# Tuning a nanobody against a DUF4406 domain-containing protein

Target, a DUF4406 domain-containing protein: MPVYVSGPMSKRKDYNFPKFHAVAAELRAQGKEVVNPAELAHNDDLTKDWSFYVREDLRAMLDCDEIVLLPGWRGSKGARLELRVAKALGMRVTEWA

Starting nanobody, numbered sequentially: EVQLVESGGGLVQPGGSLRLSCAASGFTLSDFPASWVRQAPGKGLEWIGTILDEDYTKYNPSLKSLVTISRDNSKNTLYLQMNSLRAEDTATYYCAAEEDYGSPRREFGMDYWGQGTTVTVSS

The two are predicted to dock like this:
């Protein structure tokens, strides 16, 4: 089952997408299937309400069995929410060094 | 309890330099974008700059040559270095931090504020 990558976006340079992509590439090189929210189609329109992105990200996360937390996740409302849902779903939690 | 406490204000002569500190407690400062904002007597808030990442800081273009923002993660402390100070730099200086939303939607606004430290530039 896939690994979901979670972390800060909205207040970071380039939406932190380069970090998401780099971590996703490393996980895939390890042979893991990865859901990377920075690759999702909802990123084609950056004008939606926060709840739109939350819904789409959570839908993508529901089929994952692990969440990988990027540096700075504690300062992110979205990442903290995703972690809470991940724990409720019994997903494995890994903090990316 | 989340707190931001500024220090290092005081009286300084024109042309002088001053470094302000902002100590954070109850949270890890490096997890949040952190900013300096000032308010001169009788004026509105003026954004000075924001450190977004270890290697990315944005500045108010009108102040960029006069100030430097840095952070010491081992001390959980944000700094503002000010040089070539003028009377117009007299203000209360505030430290502030912002929550990230974990999505590509930009949000504006400061979520946590310190009480401020006063800098007076006078002969």
């Amino acid at each position: 089952m896939p690994v979901y990558v979670s972390g800060p976006m909205s207040k970071r340079k380039d939406y932190n997408f380069p970090k998401f992509h780099a971590v996703a590439a490393e996980l895939r090189a390890q042979g893991k299937e990865v859901v990377n929210p920075a690759e999702l189609a909802h990123n084609d329109d950056l004008t939606k309400d926060w709840s739109f992105y939350v819904r789409e990200d959570l839908r993508a996360m529901l089929d994952c069995d692990e969440i990988v937390l990027l540096p700075g996740w504690r300062g992110s409302k979205g990442a903290r929410l995703e972690l809470r849902v991940a724990k409720a779903l019994g997903m494995r939690v890994t903090e990316w060094a | 309890e989340v707190q931001l406490v500024e220090s290092g204000g005081g009286l300084v002569q024109p042309g002088g330099s001053l470094r302000l500190s902002c100590a954070a407690s109850g949270f890890t400062l490096s997890d949040f974008p952190a900013s300096w904002v000032r308010q001169a007597p009788g004026k509105g808030l003026e954004w000075i700059g924001t450190i977004l990442d270890e290697d990315y800081t944005k500045y108010n273009p009108s102040l960029k040559s006069l100030v430097t923002i840095s952070r010491d993660n081992s001390k959980n402390t944000l700094y503002l270095q000010m040089n070539s100070l003028r009377a117009e730099d007299t203000a209360t200086y505030y430290c502030a931090a912002e929550e990230d939303y974990g999505s590509p939607r930009r949000e504006f606004g400061m979520d946590y504020w310190g009480q401020g430290t006063t800098v007076t530039v006078s002969s």

All structures and changes in binding described here are computed predictions, not laboratory measurements.

## Leucine in place of Tyr101

Q: Binder Tyr101, in the CDR3 loop, rests against target Trp50 and Lys77. What happens with leucine?

A: Predicted binding is essentially unchanged, and the starting design remains the parent sequence. Leucine touches target Ser10 and Trp50 and keeps this position's backbone hydrogen bonds, which probably matter more than the ring.

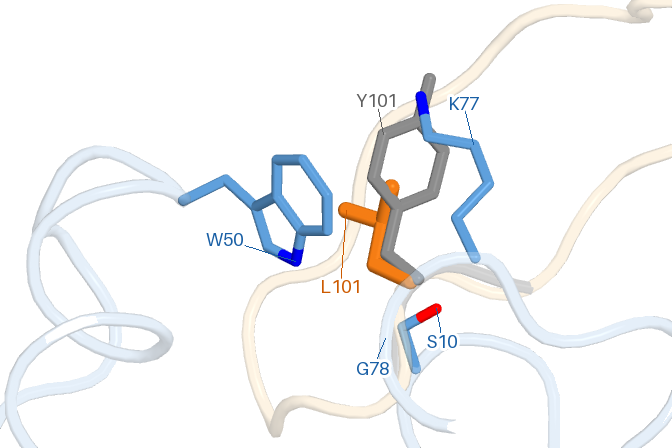
Leucine (orange) in place of Tyr101 (gray), with target Ser10, Trp50 and Lys77 (blue). The close-ups each come from a single predicted structure, whose polar contacts are dashed; the text follows the consensus of the predictions, so the two can differ.

## Threonine in place of Glu99

Q: In CDR3, Glu99 forms a salt bridge with target Arg80 and touches Lys77. How does threonine fare?

A: The predicted loss is large, and the variant cannot be placed reliably on the target. Short, neutral threonine presumably cannot replace the salt bridge.

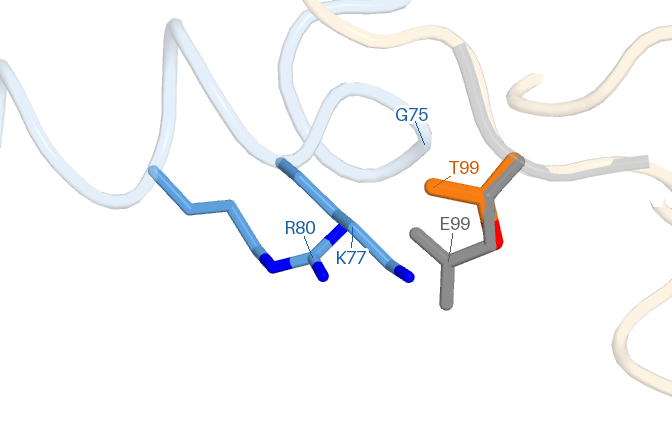
Threonine in place of Glu99, with target Lys77 and Arg80.

## Threonine and isoleucine in place of Ser103 and Pro104

Q: Both CDR3 residues touch target Tyr53, and Pro104 also meets target Tyr15, Phe17 and Leu46. What do threonine and isoleucine do here?

A: They are predicted to improve binding, and this variant becomes the parent sequence. Thr103 adds contact with target Trp50, and Ile104 with Asn43. Fuller packing on this largely aromatic surface may explain the gain, though neither replacement is tested alone.

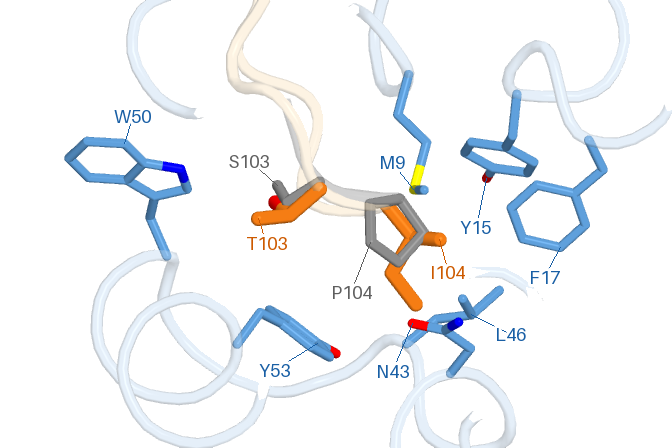
Threonine and isoleucine in place of Ser103 and Pro104, with target Asn43, Trp50 and Tyr53.

## Arginine in place of Glu98

Q: Glu98 of CDR3 makes a salt bridge to target Lys11. What follows when arginine reverses its charge?

A: The replacement is predicted to destabilize the complex severely, leaving no trustworthy arrangement. Repulsion from Lys11 is the likely cause.

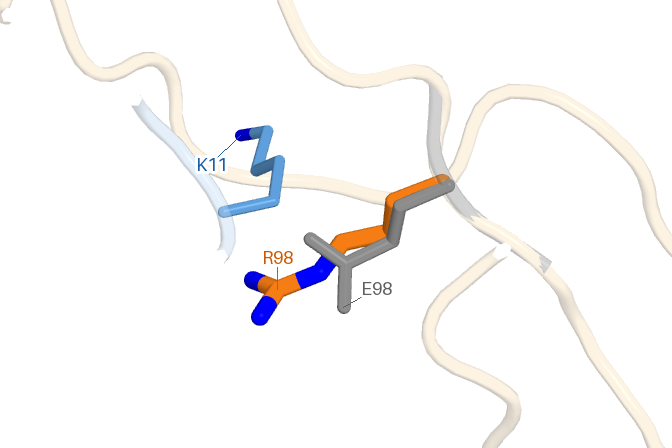
Arginine in place of Glu98, with target Lys11.

## Proline and serine in place of Asp53 and Thr103

Q: Asp53, in CDR2, pairs with target Arg12, while binder Thr103 touches target Trp50 and Tyr53. How do proline and serine compare?

A: Together they are predicted to impair binding. Proline touches Arg12 without a salt bridge, serine misses Trp50, and binder Asp31 and Tyr56 lose contacts too. Either replacement could be responsible.

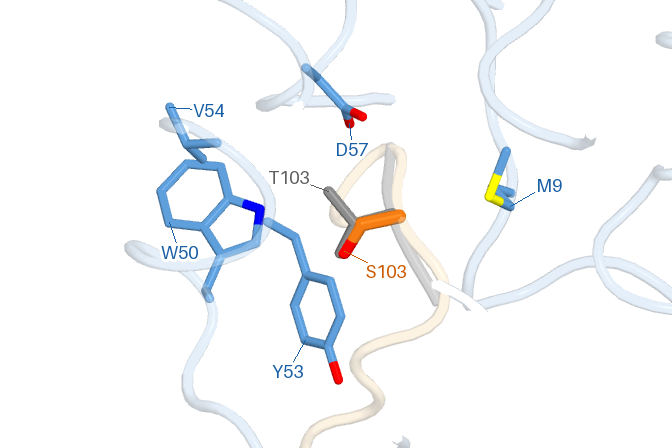
Serine in place of Thr103, with target Trp50 and Tyr53.

## Isoleucine and valine in place of Leu52 and Tyr101

Q: Leu52 of CDR2 only grazes target Lys11 and Arg12, while binder Tyr101 lies against target Lys11 and Trp50. What changes with isoleucine and valine?

A: Predicted binding holds level, so the parent sequence stays. Ile52 meets Arg12 and Val101 keeps the backbone bonds, but binder Asp53 loses its salt bridge. These effects may cancel.

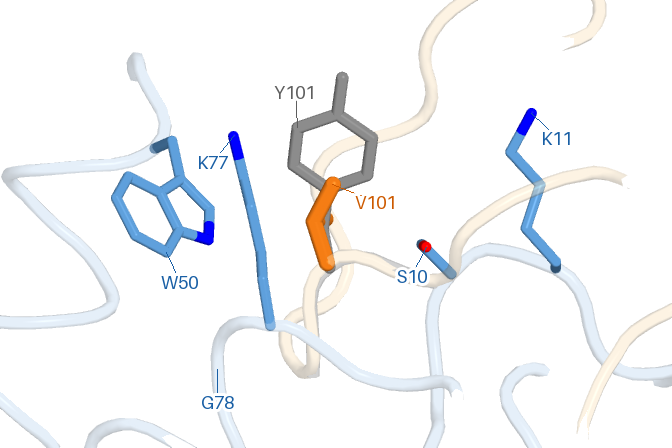
Valine in place of Tyr101, with target Lys11, Trp50 and Lys77.

## Methionine in place of Ile104

Q: Binder Ile104 sits among target Tyr15, Phe17, Asn43, Leu46 and Tyr53. How does the more flexible methionine fare?

A: It brings a predicted loss. Methionine keeps these neighbours except Tyr53, suggesting that shape matters here as well as hydrophobicity.

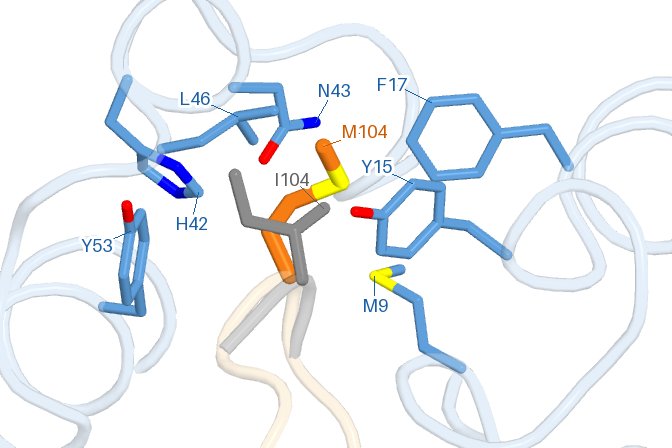
Methionine in place of Ile104, with target Tyr15, Leu46 and Tyr53.

## Prolines in place of Thr103 and Ile104

Q: Both binder residues touch target Tyr53, and the Thr103 backbone bonds to that of target Ser10. What do consecutive prolines do?

A: They are predicted to impair binding greatly, and no dependable complex emerges. The starting design accommodates Pro104, so suspicion falls on Pro103, which restricts the backbone and has no amide hydrogen to donate.

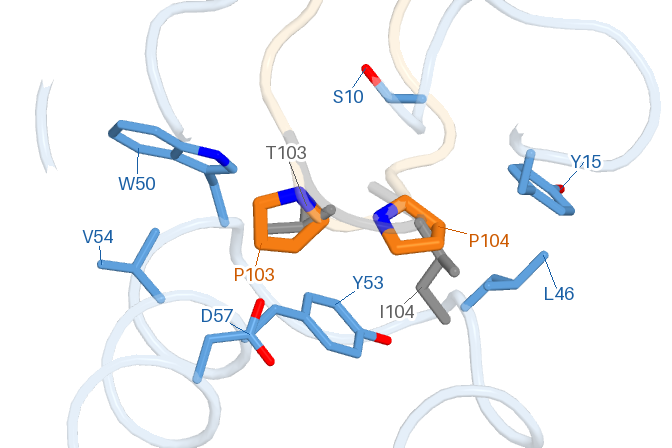
Prolines in place of Thr103 and Ile104, with target Ser10, Trp50 and Tyr53.

## Proline and tyrosine in place of Ile104 and Arg105

Q: Binder Ile104 faces target Tyr15 and Leu46, while its neighbour Arg105 bonds to the target's Lys48 backbone and lies along Asp49, Trp50 and Tyr53. What comes of proline and tyrosine?

A: A predicted gain makes this the parent sequence. Pro104 exchanges target Phe17 and Asn43 for Met9. Tyr105 gives up the Lys48 bond but keeps the packing, and its backbone bonds to target Ser10. Its ring may suit these aromatic neighbours, although proline could also contribute.

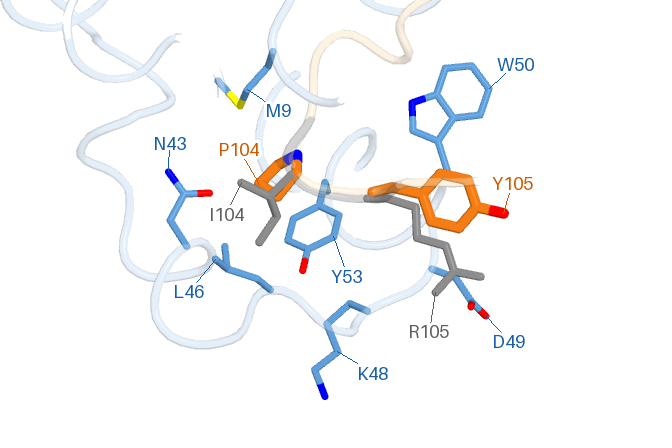
Proline and tyrosine in place of Ile104 and Arg105, with target Met9, Trp50 and Tyr53.

## Arginine in place of Leu52

Q: Binder Leu52 scarcely reaches target Lys11 and Arg12. What happens with a positively charged arginine?

A: It is predicted to stabilize the complex and joins the parent sequence. Arg52 hydrogen-bonds to the Lys11 backbone, while binder Phe108 now touches Lys11 and Pro104 meets target Ala41. Reaching the backbone apparently outweighs any repulsion from nearby charges.

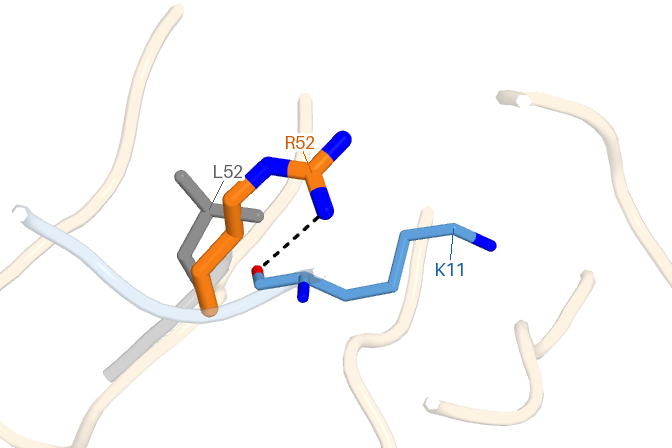
Arginine in place of Leu52, with target Lys11.

## Leucine in place of Asp100

Q: Asp100 of CDR3 hydrogen-bonds to the target backbone at Met9, Ser10 and Lys11, and to the Ser10 and Ser76 side chains. How does similarly shaped leucine compare?

A: A large predicted loss follows, with the binder's position left uncertain. Leucine's side chain cannot accept hydrogen bonds, so it probably strands these polar groups.

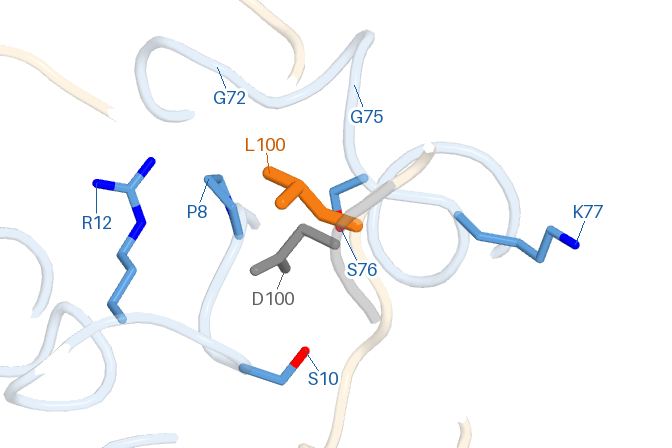
Leucine in place of Asp100, with target Pro8, Ser10 and Ser76.

## Tyrosine and histidine in place of Asp53 and Gly102

Q: Binder Asp53 engages target Arg12 and the Lys13 backbone, while the binder's Gly102 backbone bonds to target Ser76. What do tyrosine and histidine bring?

A: They are predicted to destabilize the complex sharply, and its geometry becomes unreliable. A lost salt bridge, crowding at position 102, or both could be the cause.

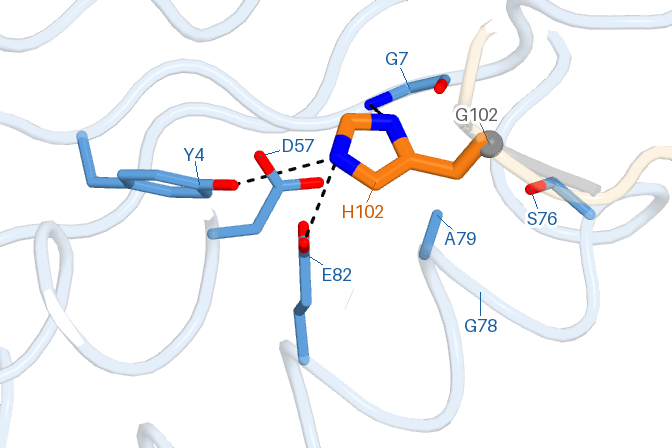
Histidine in place of Gly102, with target Asp57, Ser76 and Gly78.

## Valine in place of Arg106

Q: Arg106 of CDR3 bonds to the target's Ser10 backbone and leans on Tyr15. What is the effect of valine?

A: Valine is predicted to impair binding. It touches target Ser10 and Lys11 but loses the hydrogen bond and the Tyr15 contact, probably because it is short and nonpolar.

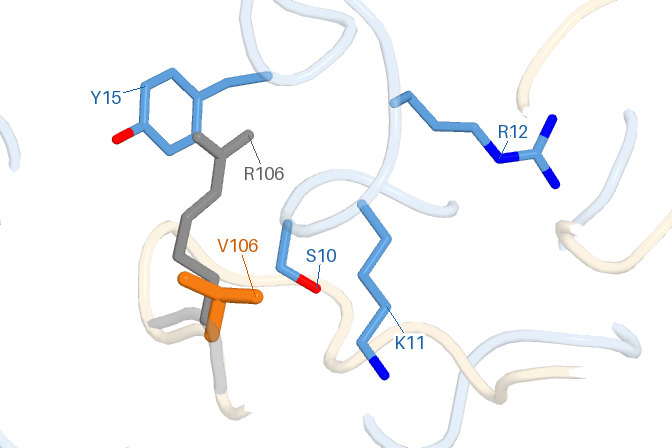
Valine in place of Arg106, with target Ser10, Lys11 and Tyr15.

## Asparagine and phenylalanine in place of Asp31 and Pro104

Q: Asp31, in CDR1, contacts target Arg12 and Gly72, while binder Pro104 nestles among target Met9, Tyr15, Ala41, Leu46 and Tyr53. How do asparagine and phenylalanine fare?

A: The variant suffers a large predicted loss. Asn31 adds target Arg74, Phe104 trades Ala41 for target Phe17 and Ala38, and binder Glu99 slips off target Lys77. These contacts do not readily explain so steep a drop.

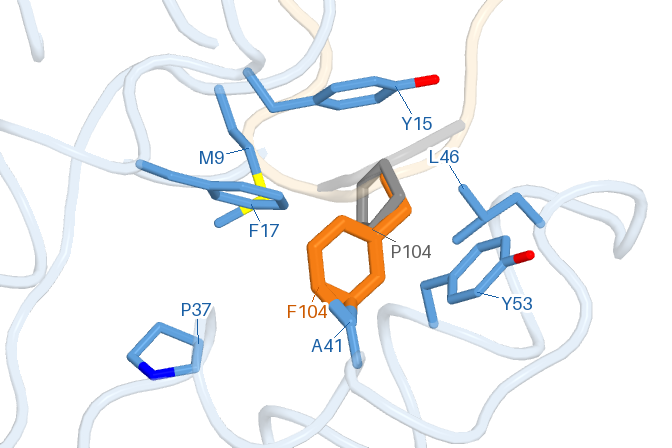
Phenylalanine in place of Pro104, with target Tyr15, Phe17 and Tyr53.

## Histidine and leucine in place of Tyr56 and Gly102

Q: Tyr56 of CDR2 rests on target Lys13, and binder Gly102 bonds to target Ser76. What happens with histidine and leucine?

A: The pair is predicted to impair binding severely, yielding no credible placement. As with histidine at 102, the new side chain may lack room, though neither variant isolates that position.

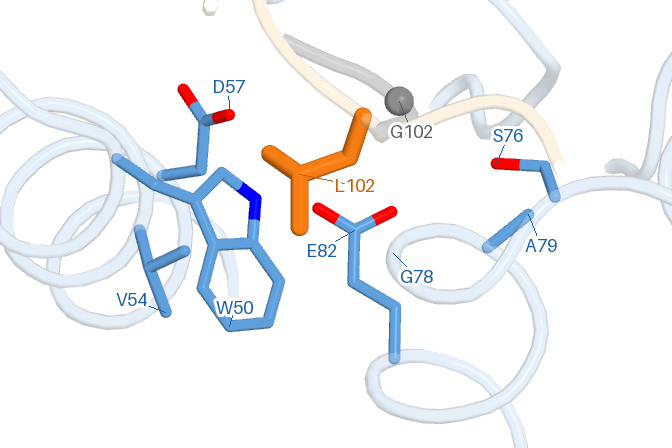
Leucine in place of Gly102, with target Trp50, Asp57 and Ser76.

## Leucine and proline in place of Arg52 and Asp53

Q: These CDR2 neighbours make polar contacts with target Lys11, Arg12 and Lys13. How do leucine and proline compare?

A: The predicted loss is large. Leu52 merely brushes Lys11, Pro53 touches Arg12, and binder Asp31 and Tyr56 again lose contacts. Binder Glu54 takes over the Arg12 salt bridge, apparently without compensating.

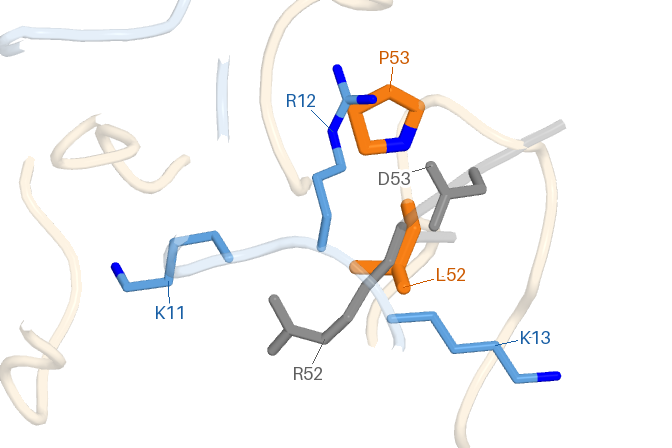
Leucine and proline in place of Arg52 and Asp53, with target Lys11, Arg12 and Lys13.

## What the target wants from a binder

The best design carries Arg52, Thr103 and Tyr105, for a large predicted gain over the start: EVQLVESGGGLVQPGGSLRLSCAASGFTLSDFPASWVRQAPGKGLEWIGTIRDEDYTKYNPSLKSLVTISRDNSKNTLYLQMNSLRAEDTATYYCAAEEDYGTPYREFGMDYWGQGTTVTVSS

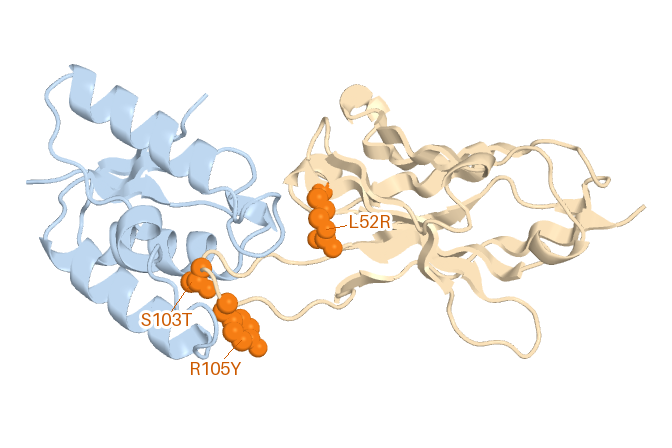
The final complex, with the target pale blue, the binder pale orange and the changed side chains as orange spheres.

The predictions favor an interface carried by CDR3, with acidic Glu98 and Glu99 facing target Lys11 and Arg80, and Asp100 bonding to the target loop around Ser10. Binder position 101 tolerates other hydrophobic residues. Against the target's aromatic surface, they favor threonine at 103, compact proline or isoleucine at 104, and tyrosine at 105 alongside that proline. Arginines at binder positions 52 and 106 reach the target backbone, while Asp53 pairs with target Arg12.

The predictions argue against removing the acids at 98 to 100, shortening those arginines, or placing methionine at 104. Less certainly, because the replacements come in pairs, they also disfavor proline at 53 or 103, phenylalanine at 104, and bulky residues in place of Gly102.